The target was the ABM domain-containing protein from Methanobacterium.

Target sequence: MEVITFVEGNVPISKIKEFESDYKNLKQNEKPEGMIASYLIQDADRKGRYIIETVWVSQEALDKMGNEQLEVVELFERSGIRPTIRAYNMVNNF

Starting Fv, with heavy chain (HC) and light chain (LC) each numbered sequentially: VH: EVQLVESGGGLVQPGGSLRLSCAASGFTISYYNMHWVRQAPGKGLEWVASINVLFGLTSYADSVKGRFTISADTSKNTAYLQMNSLRAEDTAVYYCARLGSDKKKKYYYFGLDYWGQGTLVTVSS VL: DIQMTQSPSSLSASVGDRVTITCRASQSDSKLSVAWYQQKPGKAPKLLIYSTSNLASGVPSRFSGSRSGTDFTLTISSLQPEDFATYYCQQDDGRYPLTFGQGTKVELK

Predicted structure:
Amino acid sequence: MEVITFVEGNVPISKIKEFESDYKNLKQNEKPEGMIASYLIQDADRKGRYIIETVWVSQEALDKMGNEQLEVVELFERSGIRPTIRAYNMVNNF
Amino acid sequence: EVQLVESGGGLVQPGGSLRLSCAASGFTISYYNMHWVRQAPGKGLEWVASINVLFGLTSYADSVKGRFTISADTSKNTAYLQMNSLRAEDTAVYYCARLGSDKKKKYYYFGLDYWGQGTLVTVSS
Amino acid sequence: DIQMTQSPSSLSASVGDRVTITCRASQSDSKLSVAWYQQKPGKAPKLLIYSTSNLASGVPSRFSGSRSGTDFTLTISSLQPEDFATYYCQQDDGRYPLTFGQGTKVELK
């Protein structure tokens, strides 16, 4: 069963360009095995409110991404914020 | 130095409950996946449960699903296994173990790289 | 689900022998990998090989892992006195539950 993770935080306006650049640099290399997709999304009405949404083939794939999980949390922490973290089972899609 | 120390094993009657603890040192469990693996006397290894501590996600073997609950307390750097409705076939040495991580190779970490010494659970009338 | 059949269940060998232990997957899957563990009596298992062929830290180079088709193999090139133990494979097909082979006991002849 696929799993979706959300790592969310409010990035200060002064740090937005650096934050977006850091995310892009993180994804320049190989895509981790078991990652279907990763998205950097921003709240349409709240500039600086970002979510990193990641889709994993399974919970074991997510569990094996240890360094990747830590790296996305560290992206927010480098911007001076502690992100909130959620995970969900993808029970259906189309 | 990475260490895992299990405790809480003992003798319990069928239908009883027991809580195992796995105290970790030398690393922060928040960033790791913790596992319980058991071994019945004279038998092989059987995976029991896992927890992704960062996300709070759990998985269980079918043989324990609904009876056992894995959890973690990050303030104590400790993982737990709550075992309810115990049966004779649950008699085993219970090991806690950590899923390995290689910071230099993003996804070259499959295997339980550190194990505790185990704690014996005996379920007998 | 992929089942792993470990063979042999036991073997007798002398110091210096080449030892080969096999785990066979019930079906082919290109993403399947295996970890190998060593366990001595009264002790916890110790990781030897991860991701089929990678030597874990501190493990002697006489241990190696490989794959051919559905067969995963642990090889000890020259058995040492400290290598008499039980060996387990653990399959990784990218899903829970995790499963172990039934074990192979390596005994002194």
């Amino acid at each position: 069963m696929e799993v979706i993770t959300f790592v969310e935080g409010n990035v200060p306006i002064s740090k937005i360009k650096e934050f977006e650049s850091d995310y892009k640099n993180l994804k320049q290399n190989e895509k981790p095995e078991g990652m279907i997709a990763s998205y950097l999304i921003q709240d349409a009405d709240r500039k600086g409110r970002y979510i990193i949404e990641t889709v994993w083939v399974s919970q074991e794939a997510l569990d094996k991404m240890g360094n990747e999980q830590l790296e996305v949390v560290e992206l927010f922490e480098r911007s001076g914020i502690r992100p909130t973290i959620r995970a969900y089972n993808m029970v259906n899609n189309f | 130095e990475v260490q895992l120390v299990e405790s809480g094993g003992g003798l319990v009657q069928p239908g009883g409950s027991l809580r195992l603890s796995c105290a970790a040192s030398g690393f922060t469990i928040s960033y790791y996946n913790m596992h319980w693996v058991r071994q019945a006397p004279g038998k092989g290894l059987e995976w029991v449960a896992s927890i992704n501590v960062l996300f709070g996600l759990t998985s269980y073997a079918d043989s324990v699903k609904g009876r056992f609950t894995i959890s973690a307390d990050t303030s104590k750097n400790t993982a737990y296994l709550q075992m309810n409705s115990l049966r004779a076939e649950d008699t085993a040495v219970y090991y806690c173990a950590r899923l390995g991580s290689d910071k230099k190779k993003k996804y070259y970490y499959f295997g339980l790289d550190y194990w505790g010494q185990g704690t014996l659970v005996t379920v007998s009338s | 689900d992929i089942q792993m059949t470990q063979s042999p269940s036991s073997l007798s060998a002398s110091v210096g022998d080449r030892v080969t232990i096999t785990c066979r997957a019930s079906q082919s899957d290109s993403k399947l990998s295996v970890a190998w563990y060593q366990q001595k009596p009264g002790k916890a298992p110790k990781l030897l090989i991860y991701s089929t062929s990678n030597l874990a830290s501190g493990v002697p180079s006489r241990f190696s892992g490989s794959r051919s088709g559905t067969d995963f193999t642990l090889t000890i090139s020259s058995l040492q006195p400290e290598d008499f133990a039980t060996y387990y494979c653990q399959q990784d097909d990218g899903r829970y539950p995790l499963t172990f082979g039934q074990g192979t006991k390596v005994e002194l002849k």

All structures and binding outcomes described here were predicted by computation, not measured.

The first candidate, HC S59V + HC Y108Q, was predicted to associate with the target more readily than the starting Fv. In CDR-H2, Val59 gave up the hydrogen bond from serine to target Gln59, while HC position 108 made no steady contact before or after. Elsewhere, LC Lys31 gained a salt bridge to target Glu33, and LC Asp92 no longer sat near the like charge of target Glu60. These electrostatic changes may have outweighed some lost packing, though neither substitution could be credited alone. This candidate became the template, the design on which further substitutions were made.

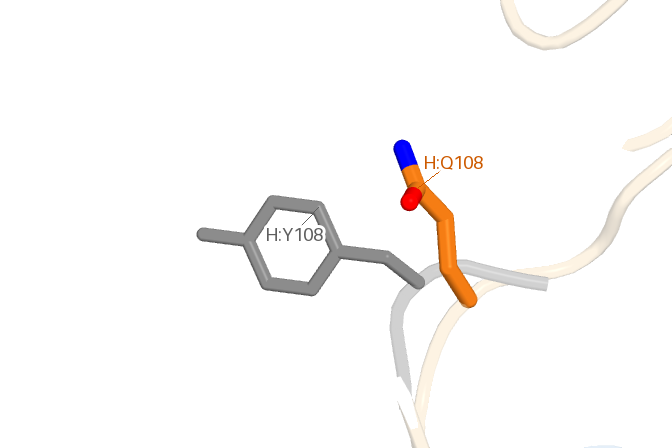
HC Y108Q, with no target residue near enough to draw; close-ups show old side chains in gray, new ones in orange and target residues in blue. Each close-up shows one of several predicted models, with close polar atoms joined by dashes; the text counts only contacts that most of the models share.

The variant HC Y32P + HC Q108F + LC D93G behaved as an improved binder in the prediction. In a shifted pose, Phe108 of CDR-H3 formed a main-chain hydrogen bond with target Lys64 and packed against Gly66, a residue small enough to let a ring approach the helix backbone. HC Asn33 switched its hydrogen bond from the backbone of target Asp63 to the side chain, and HC Tyr107 moved onto Lys64. HC Pro32 and LC Gly93 made little or no contact, so any contribution from them was probably indirect. All three substitutions entered the template.

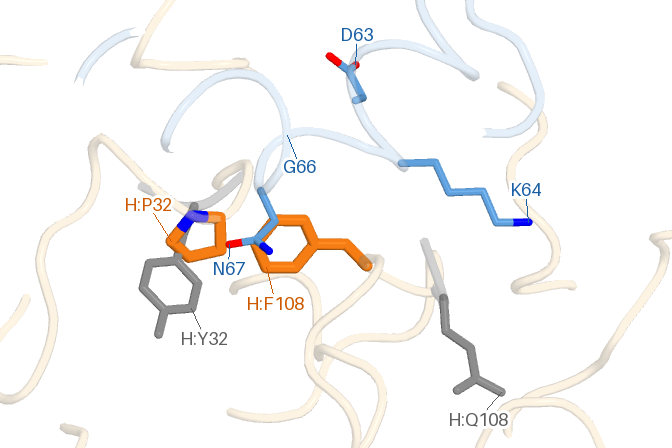
HC Q108F and HC Y32P with target Asp63, Lys64, Gly66 and Asn67, the old binder overlaid on the new pose.

Against this template, LC G93N + LC R95G gave much weaker predicted binding. Both CDR-L3 positions had only grazed the target, and both now made backbone hydrogen bonds to its Glu60. However, the pose shifted: HC Tyr107 and HC Phe108 lost their contacts with target Lys64, and HC Phe110 came off Glu60. The new bonds apparently could not repay the disruption of CDR-H3.

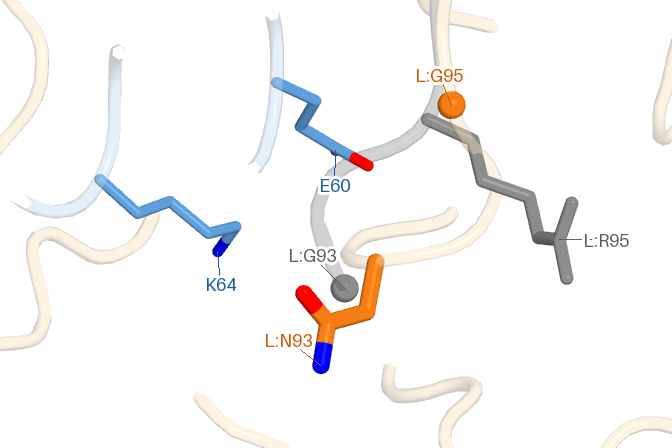
LC G93N and LC R95G with target Glu60 and Lys64, the old binder overlaid on the new pose.

With HC V59S + HC F110L, the modelled hold on the target loosened sharply. HC Ser59 restored the hydrogen bond to target Gln59. But where HC Phe110 had spanned target Glu60, Asp63 and Lys64, leucine reached only Lys64, and HC Tyr107 lost its packing there. A broad ring probably covered this helix face better than a branched side chain, although the reversion at HC 59 may also have cost something.

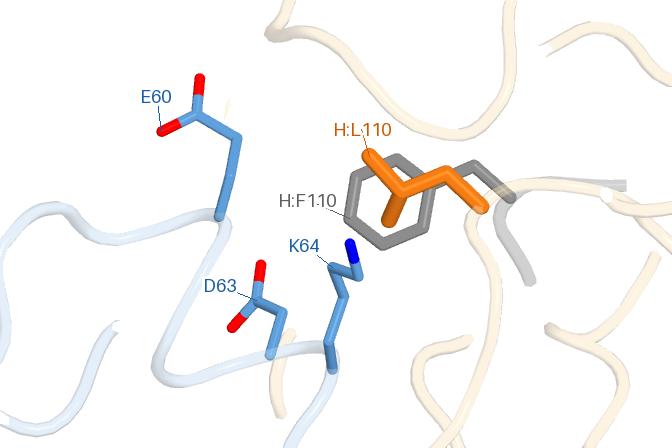
HC F110L with target Glu60, Asp63 and Lys64.

For predicted binding, HC N52H + HC K106I was very harmful. In CDR-H2, Asn52 had hydrogen-bonded to target Asp63, while Lys106 in CDR-H3 only brushed target Met65 and Asn67. The variant could not be placed confidently, so its contacts were unknown. The bulkier histidine may not have reproduced the geometry of the asparagine bond.

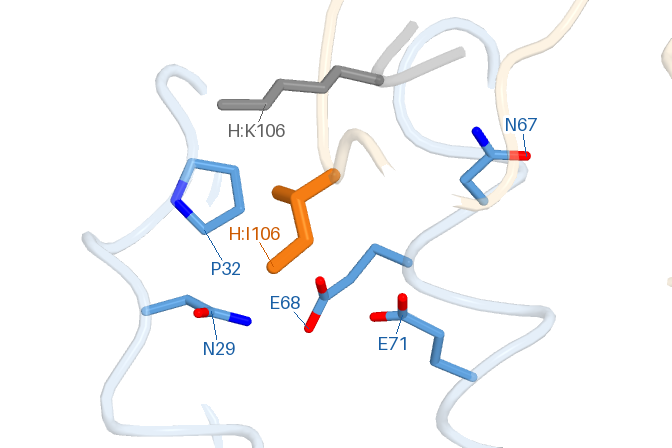
HC K106I with target Asn29, Pro32, Asn67, Glu68 and Glu71.

The HC F108Y + LC G94L + LC R95A variant was expected to associate far less readily than the template. It added a hydroxyl to the ring lying against target Gly66 and changed two CDR-L3 residues at the edge of target Glu60. No reliable complex emerged, leaving the cause open among the added hydroxyl, the loss of a flexible glycine and the removal of a positive charge near an acidic residue.

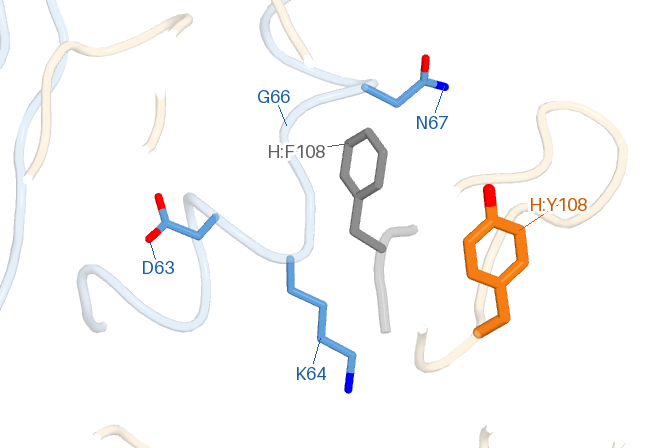
HC F108Y with target Asp63, Lys64, Gly66 and Asn67, the variant overlaid on the template's pose.

The candidate HC L54V + HC K105R was modelled as a severely compromised binder. HC Leu54 had packed against Ile85 in a target strand, and HC Lys105 had made a backbone hydrogen bond to target Asn67. Both changes were conservative, yet the binding mode became uncertain. Valine may have been too short to reach Ile85, but an effect of the arginine could not be excluded.

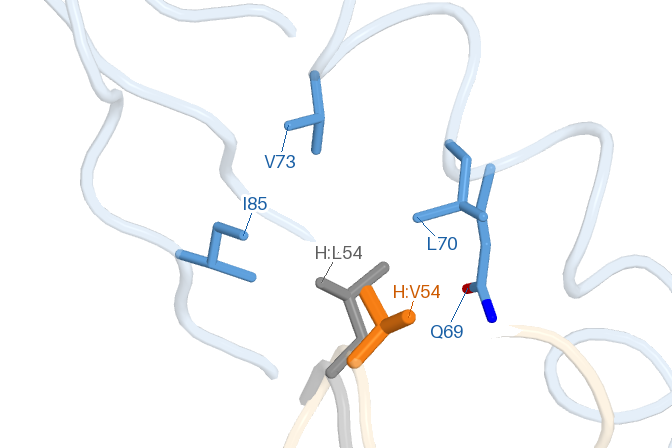
HC L54V with target Gln69, Leu70, Val73 and Ile85.

Compared with the template, HC F55L + HC Y107E was far weaker by prediction. HC Phe55 had nestled between helix and strands, against target Thr5, Leu62, Gln69, Ile85 and Ala87, while HC Tyr107 lay on target Lys64 and Met65. The variant had no dependable pose. Removing both rings probably sacrificed much buried surface, which a glutamate near Lys64 did not appear to offset.

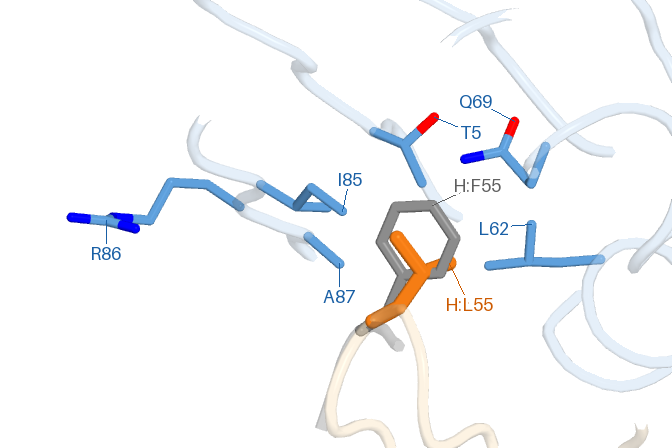
HC F55L with target Thr5, Leu62, Gln69, Ile85, Arg86 and Ala87.

With HC K105L + LC G93N, the predicted grip slackened greatly, and no pose could be trusted. HC Lys105 had bonded to target Asn67 through its backbone, and LC Gly93 had scarcely met target Lys64, so side-chain contacts did not explain the loss. Both candidates carrying LC G93N had fared poorly, hinting that the loop preferred glycine, though neither tested it alone.

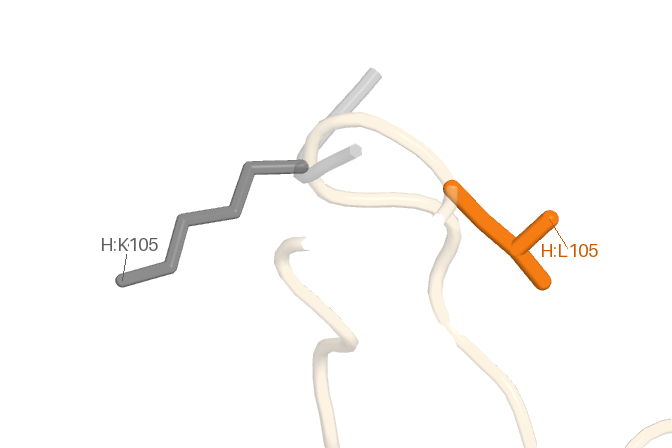
HC K105L overlaid on the template's pose, with no target residue near enough to draw.

For computed binding, HC S30G + HC L99G was highly beneficial. Neither position, in CDR-H1 and CDR-H3 respectively, touched the target steadily before or after. The new contacts came from HC Tyr31, which gained a hydrogen bond to the backbone of target Leu62 and packed against Asp63 and Gly66. Glycine frees space and permits unusual backbone angles, so either or both substitutions may have let the tyrosine settle against the helix. The pair was carried into the template.

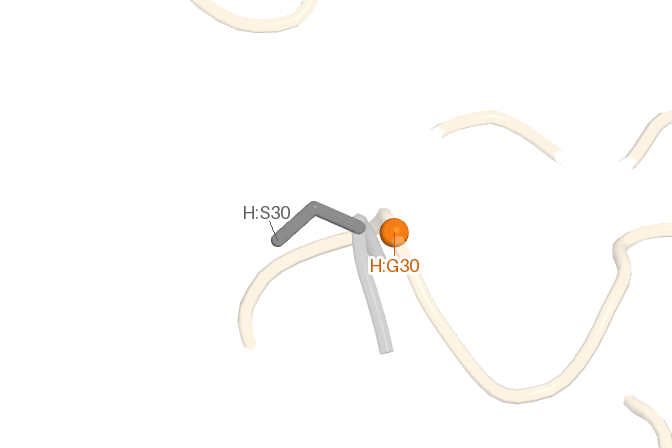
HC S30G, with no target residue near enough to draw.

The HC L54Q + HC Y107M variant was predicted to engage the target much less readily than this new template. HC Gln54 merely skimmed target Leu70, Val73 and Ile85, whereas leucine had packed on Ile85. HC Met107 kept the contact with target Lys64 and added Met65. A polar amide facing an aliphatic patch was the more evident mismatch, though losing the tyrosine ring may also have mattered.

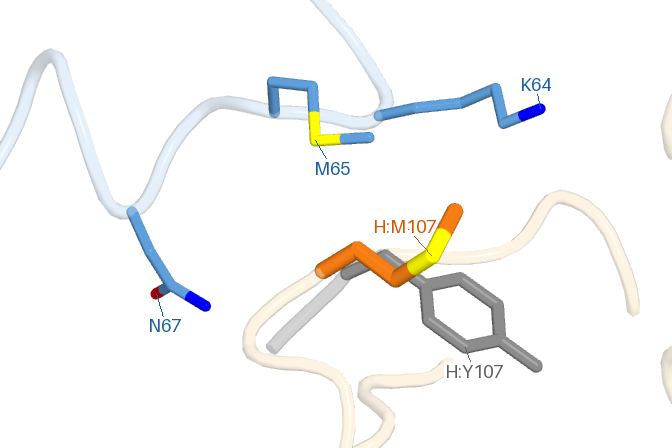
HC Y107M with target Lys64, Met65 and Asn67.

The candidate HC F108L + LC G93D + LC G94D behaved as a heavily impaired binder in the model. LC Asp94 formed a salt bridge with target Lys64, while LC Asp93 made no steady contact. HC Leu108 kept its main-chain bond and packing at Lys64 but lost the ring's contacts with target Gly66 and Asn67. HC Tyr31 also left target Leu62 and Asp63, bonding to Asn67 instead. The salt bridge seemed a poor exchange for that aromatic packing.

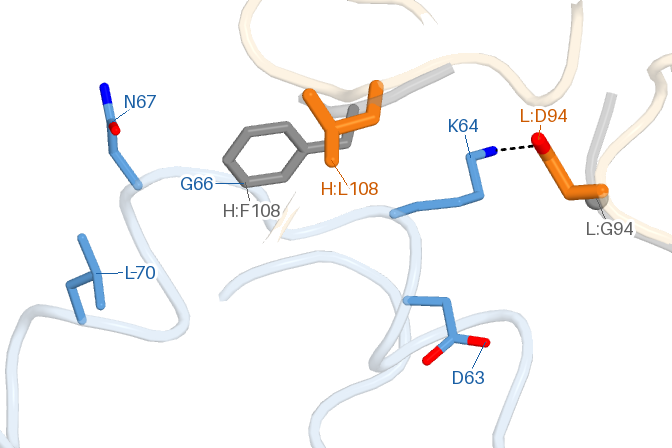
HC F108L and LC G94D with target Asp63, Lys64, Gly66, Asn67 and Leu70.

Relative to the template, HC Y31R + HC F108Y was predicted to bind much more weakly. HC Arg31 retained only the contact with target Leu70, giving up the bond to Leu62 and the packing on Asp63 and Gly66. HC Tyr108 preserved most of the phenylalanine's contacts, except with target Asn67, while HC Tyr107 came off Lys64. New backbone bonds from HC Lys105, HC Lys106 and LC Gly93 did not compensate. Flexible, charged arginine was probably a poor replacement for a ring seated against the helix.

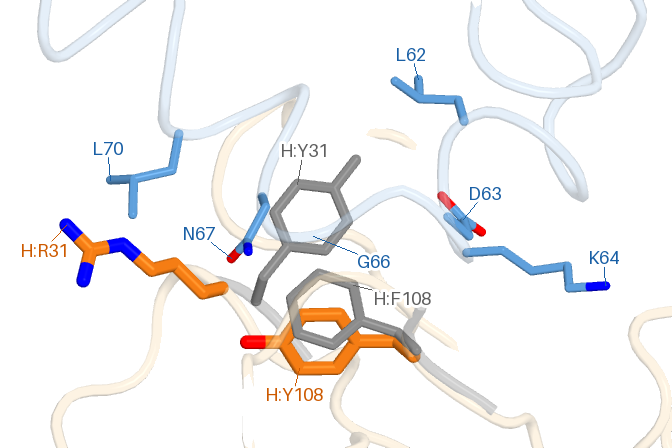
HC F108Y and HC Y31R with target Leu62, Asp63, Lys64, Gly66, Asn67 and Leu70.

With HC L54N + LC K31Y, the expected hold became far looser, and the Fv had no well-defined placement. HC Leu54 had rested on target Ile85, and LC Lys31 in CDR-L1 had only a glancing contact with target Glu33. Asparagine, like valine and glutamine before it, plausibly lacked leucine's combination of reach and hydrophobicity, though each came with a second substitution.

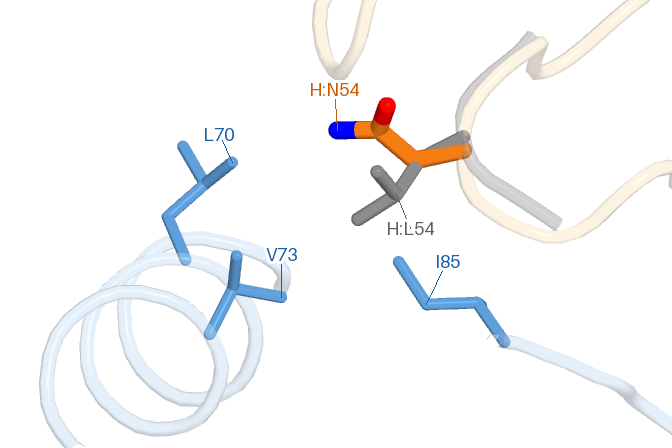
HC L54N with target Leu70, Val73 and Ile85, the variant overlaid on the template's pose.

In the prediction, HC F55G + HC F108N was strongly detrimental to binding. HC Gly55 made a main-chain hydrogen bond with target Ala87 but abandoned all the packing of the ring. HC Asn108 kept its contacts with target Lys64 and bonded to the backbone of Asp63, yet lost Gly66 and Asn67. HC Tyr31 again disengaged from target Leu62 and Asp63. Added hydrogen bonds apparently could not replace buried aromatic surface.

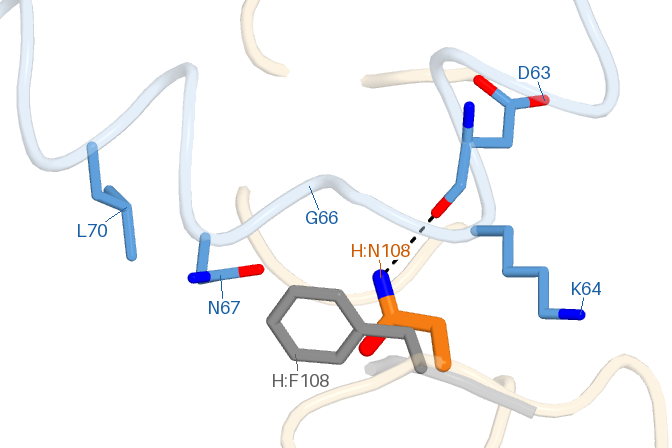
HC F108N with target Asp63, Lys64, Gly66, Asn67 and Leu70.

The LC G94F + LC Y96H variant was computed to associate far less readily than the template. LC Tyr96 had packed on target Glu60, bonded to it through the backbone and also hydrogen-bonded to Asp63, whereas LC Gly94 lay at the margin of Glu60. With no credible pose, the cause was uncertain. Histidine may have fallen short of Asp63, or phenylalanine may have crowded the loop.

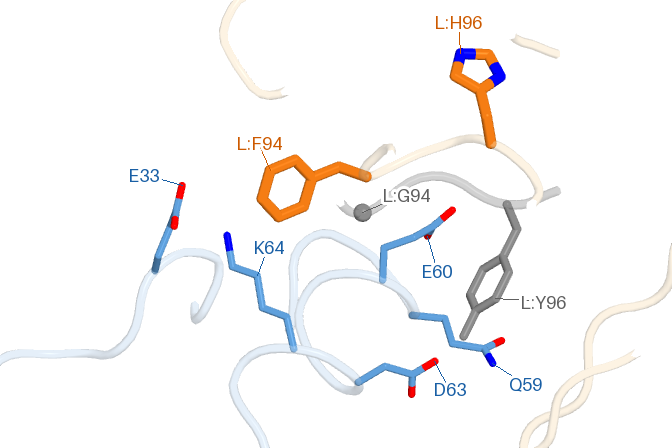
LC G94F and LC Y96H with target Glu33, Gln59, Glu60, Asp63 and Lys64, the variant overlaid on the template's pose.

The candidate HC F108L + LC Y96N was modelled as a much poorer binder and could not be positioned with confidence. It removed one ring from target Lys64, Gly66 and Asn67 and another from target Glu60 and Asp63. The smaller side chains probably left both parts of the helix underpacked, consistent with earlier candidates that shrank these positions.

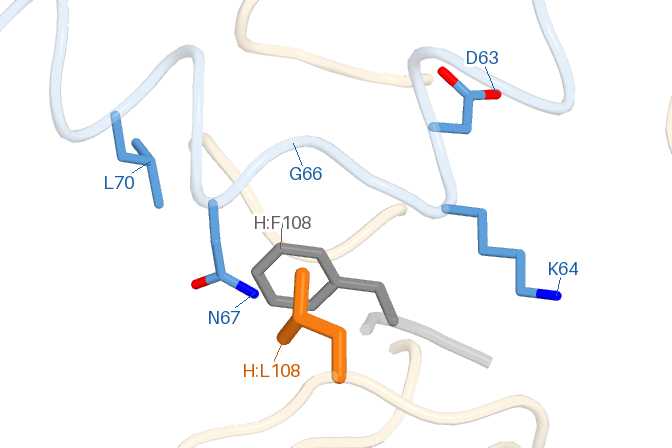
HC F108L with target Asp63, Lys64, Gly66, Asn67 and Leu70, the variant overlaid on the template's pose.

Set against the template, HC Y31R + HC T58L showed far weaker predicted binding, with an unresolved binding mode. HC Thr58 in CDR-H2 had hardly touched target Gln59, whereas HC Tyr31 had contacted target Leu62, Asp63, Gly66 and Leu70. As in the earlier Y31R candidate, losing this tyrosine was the likelier cause, although it was not isolated.

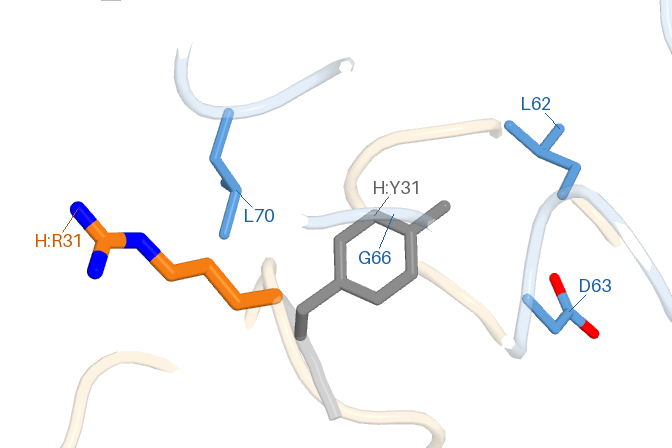
HC Y31R with target Leu62, Asp63, Gly66 and Leu70, the variant overlaid on the template's pose.

The best design overall was the template completed by HC S30G + HC L99G. It differed from the starting Fv by HC S30G + HC Y32P + HC S59V + HC L99G + HC Y108F + LC D93G, had a confidently modelled interface and was predicted to bind far better.

Final sequence: VH: EVQLVESGGGLVQPGGSLRLSCAASGFTIGYPNMHWVRQAPGKGLEWVASINVLFGLTVYADSVKGRFTISADTSKNTAYLQMNSLRAEDTAVYYCARGGSDKKKKYFYFGLDYWGQGTLVTVSS VL: DIQMTQSPSSLSASVGDRVTITCRASQSDSKLSVAWYQQKPGKAPKLLIYSTSNLASGVPSRFSGSRSGTDFTLTISSLQPEDFATYYCQQDGGRYPLTFGQGTKVELK

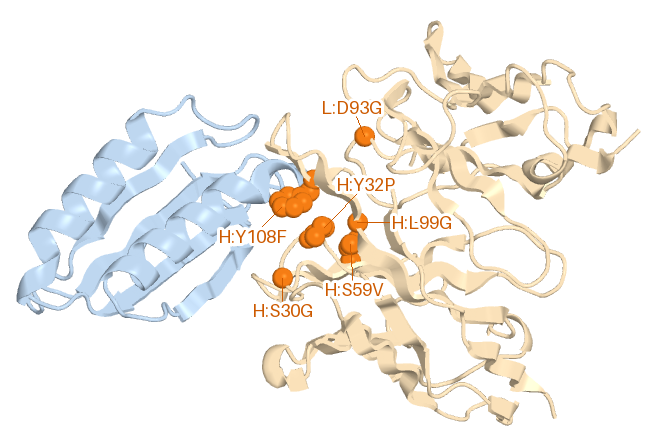
The whole final complex, with the target in pale blue, the binder in pale orange and side chains that differ from the start as orange spheres.

The predictions favored a binder that laid aromatic rings along the target's helical surface from Glu60 to Leu70: HC Tyr31 against Asp63, Gly66 and Leu70, HC Phe108 over Lys64, Gly66 and Asn67, HC Tyr107 on Lys64, and HC Phe110 and LC Tyr96 at Glu60. Target Asp63 was best served by neutral hydrogen-bond donors, namely HC Asn33, HC Asn52 and LC Tyr96. Toward the target's strands, the preference was for hydrophobic bulk, with HC Phe55 between helix and sheet, HC Leu54 on Ile85 and HC Leu57 against Gln59 and Ala87.

Around these contacts, the favored design had glycine at HC 30, HC 99, LC 93 and LC 94, perhaps giving the loops room to seat their rings. The predictions argued against shrinking those rings, making HC 54 shorter or polar, and trading packing for an extra hydrogen bond or salt bridge. Because every candidate combined substitutions, each single-position preference remained an inference.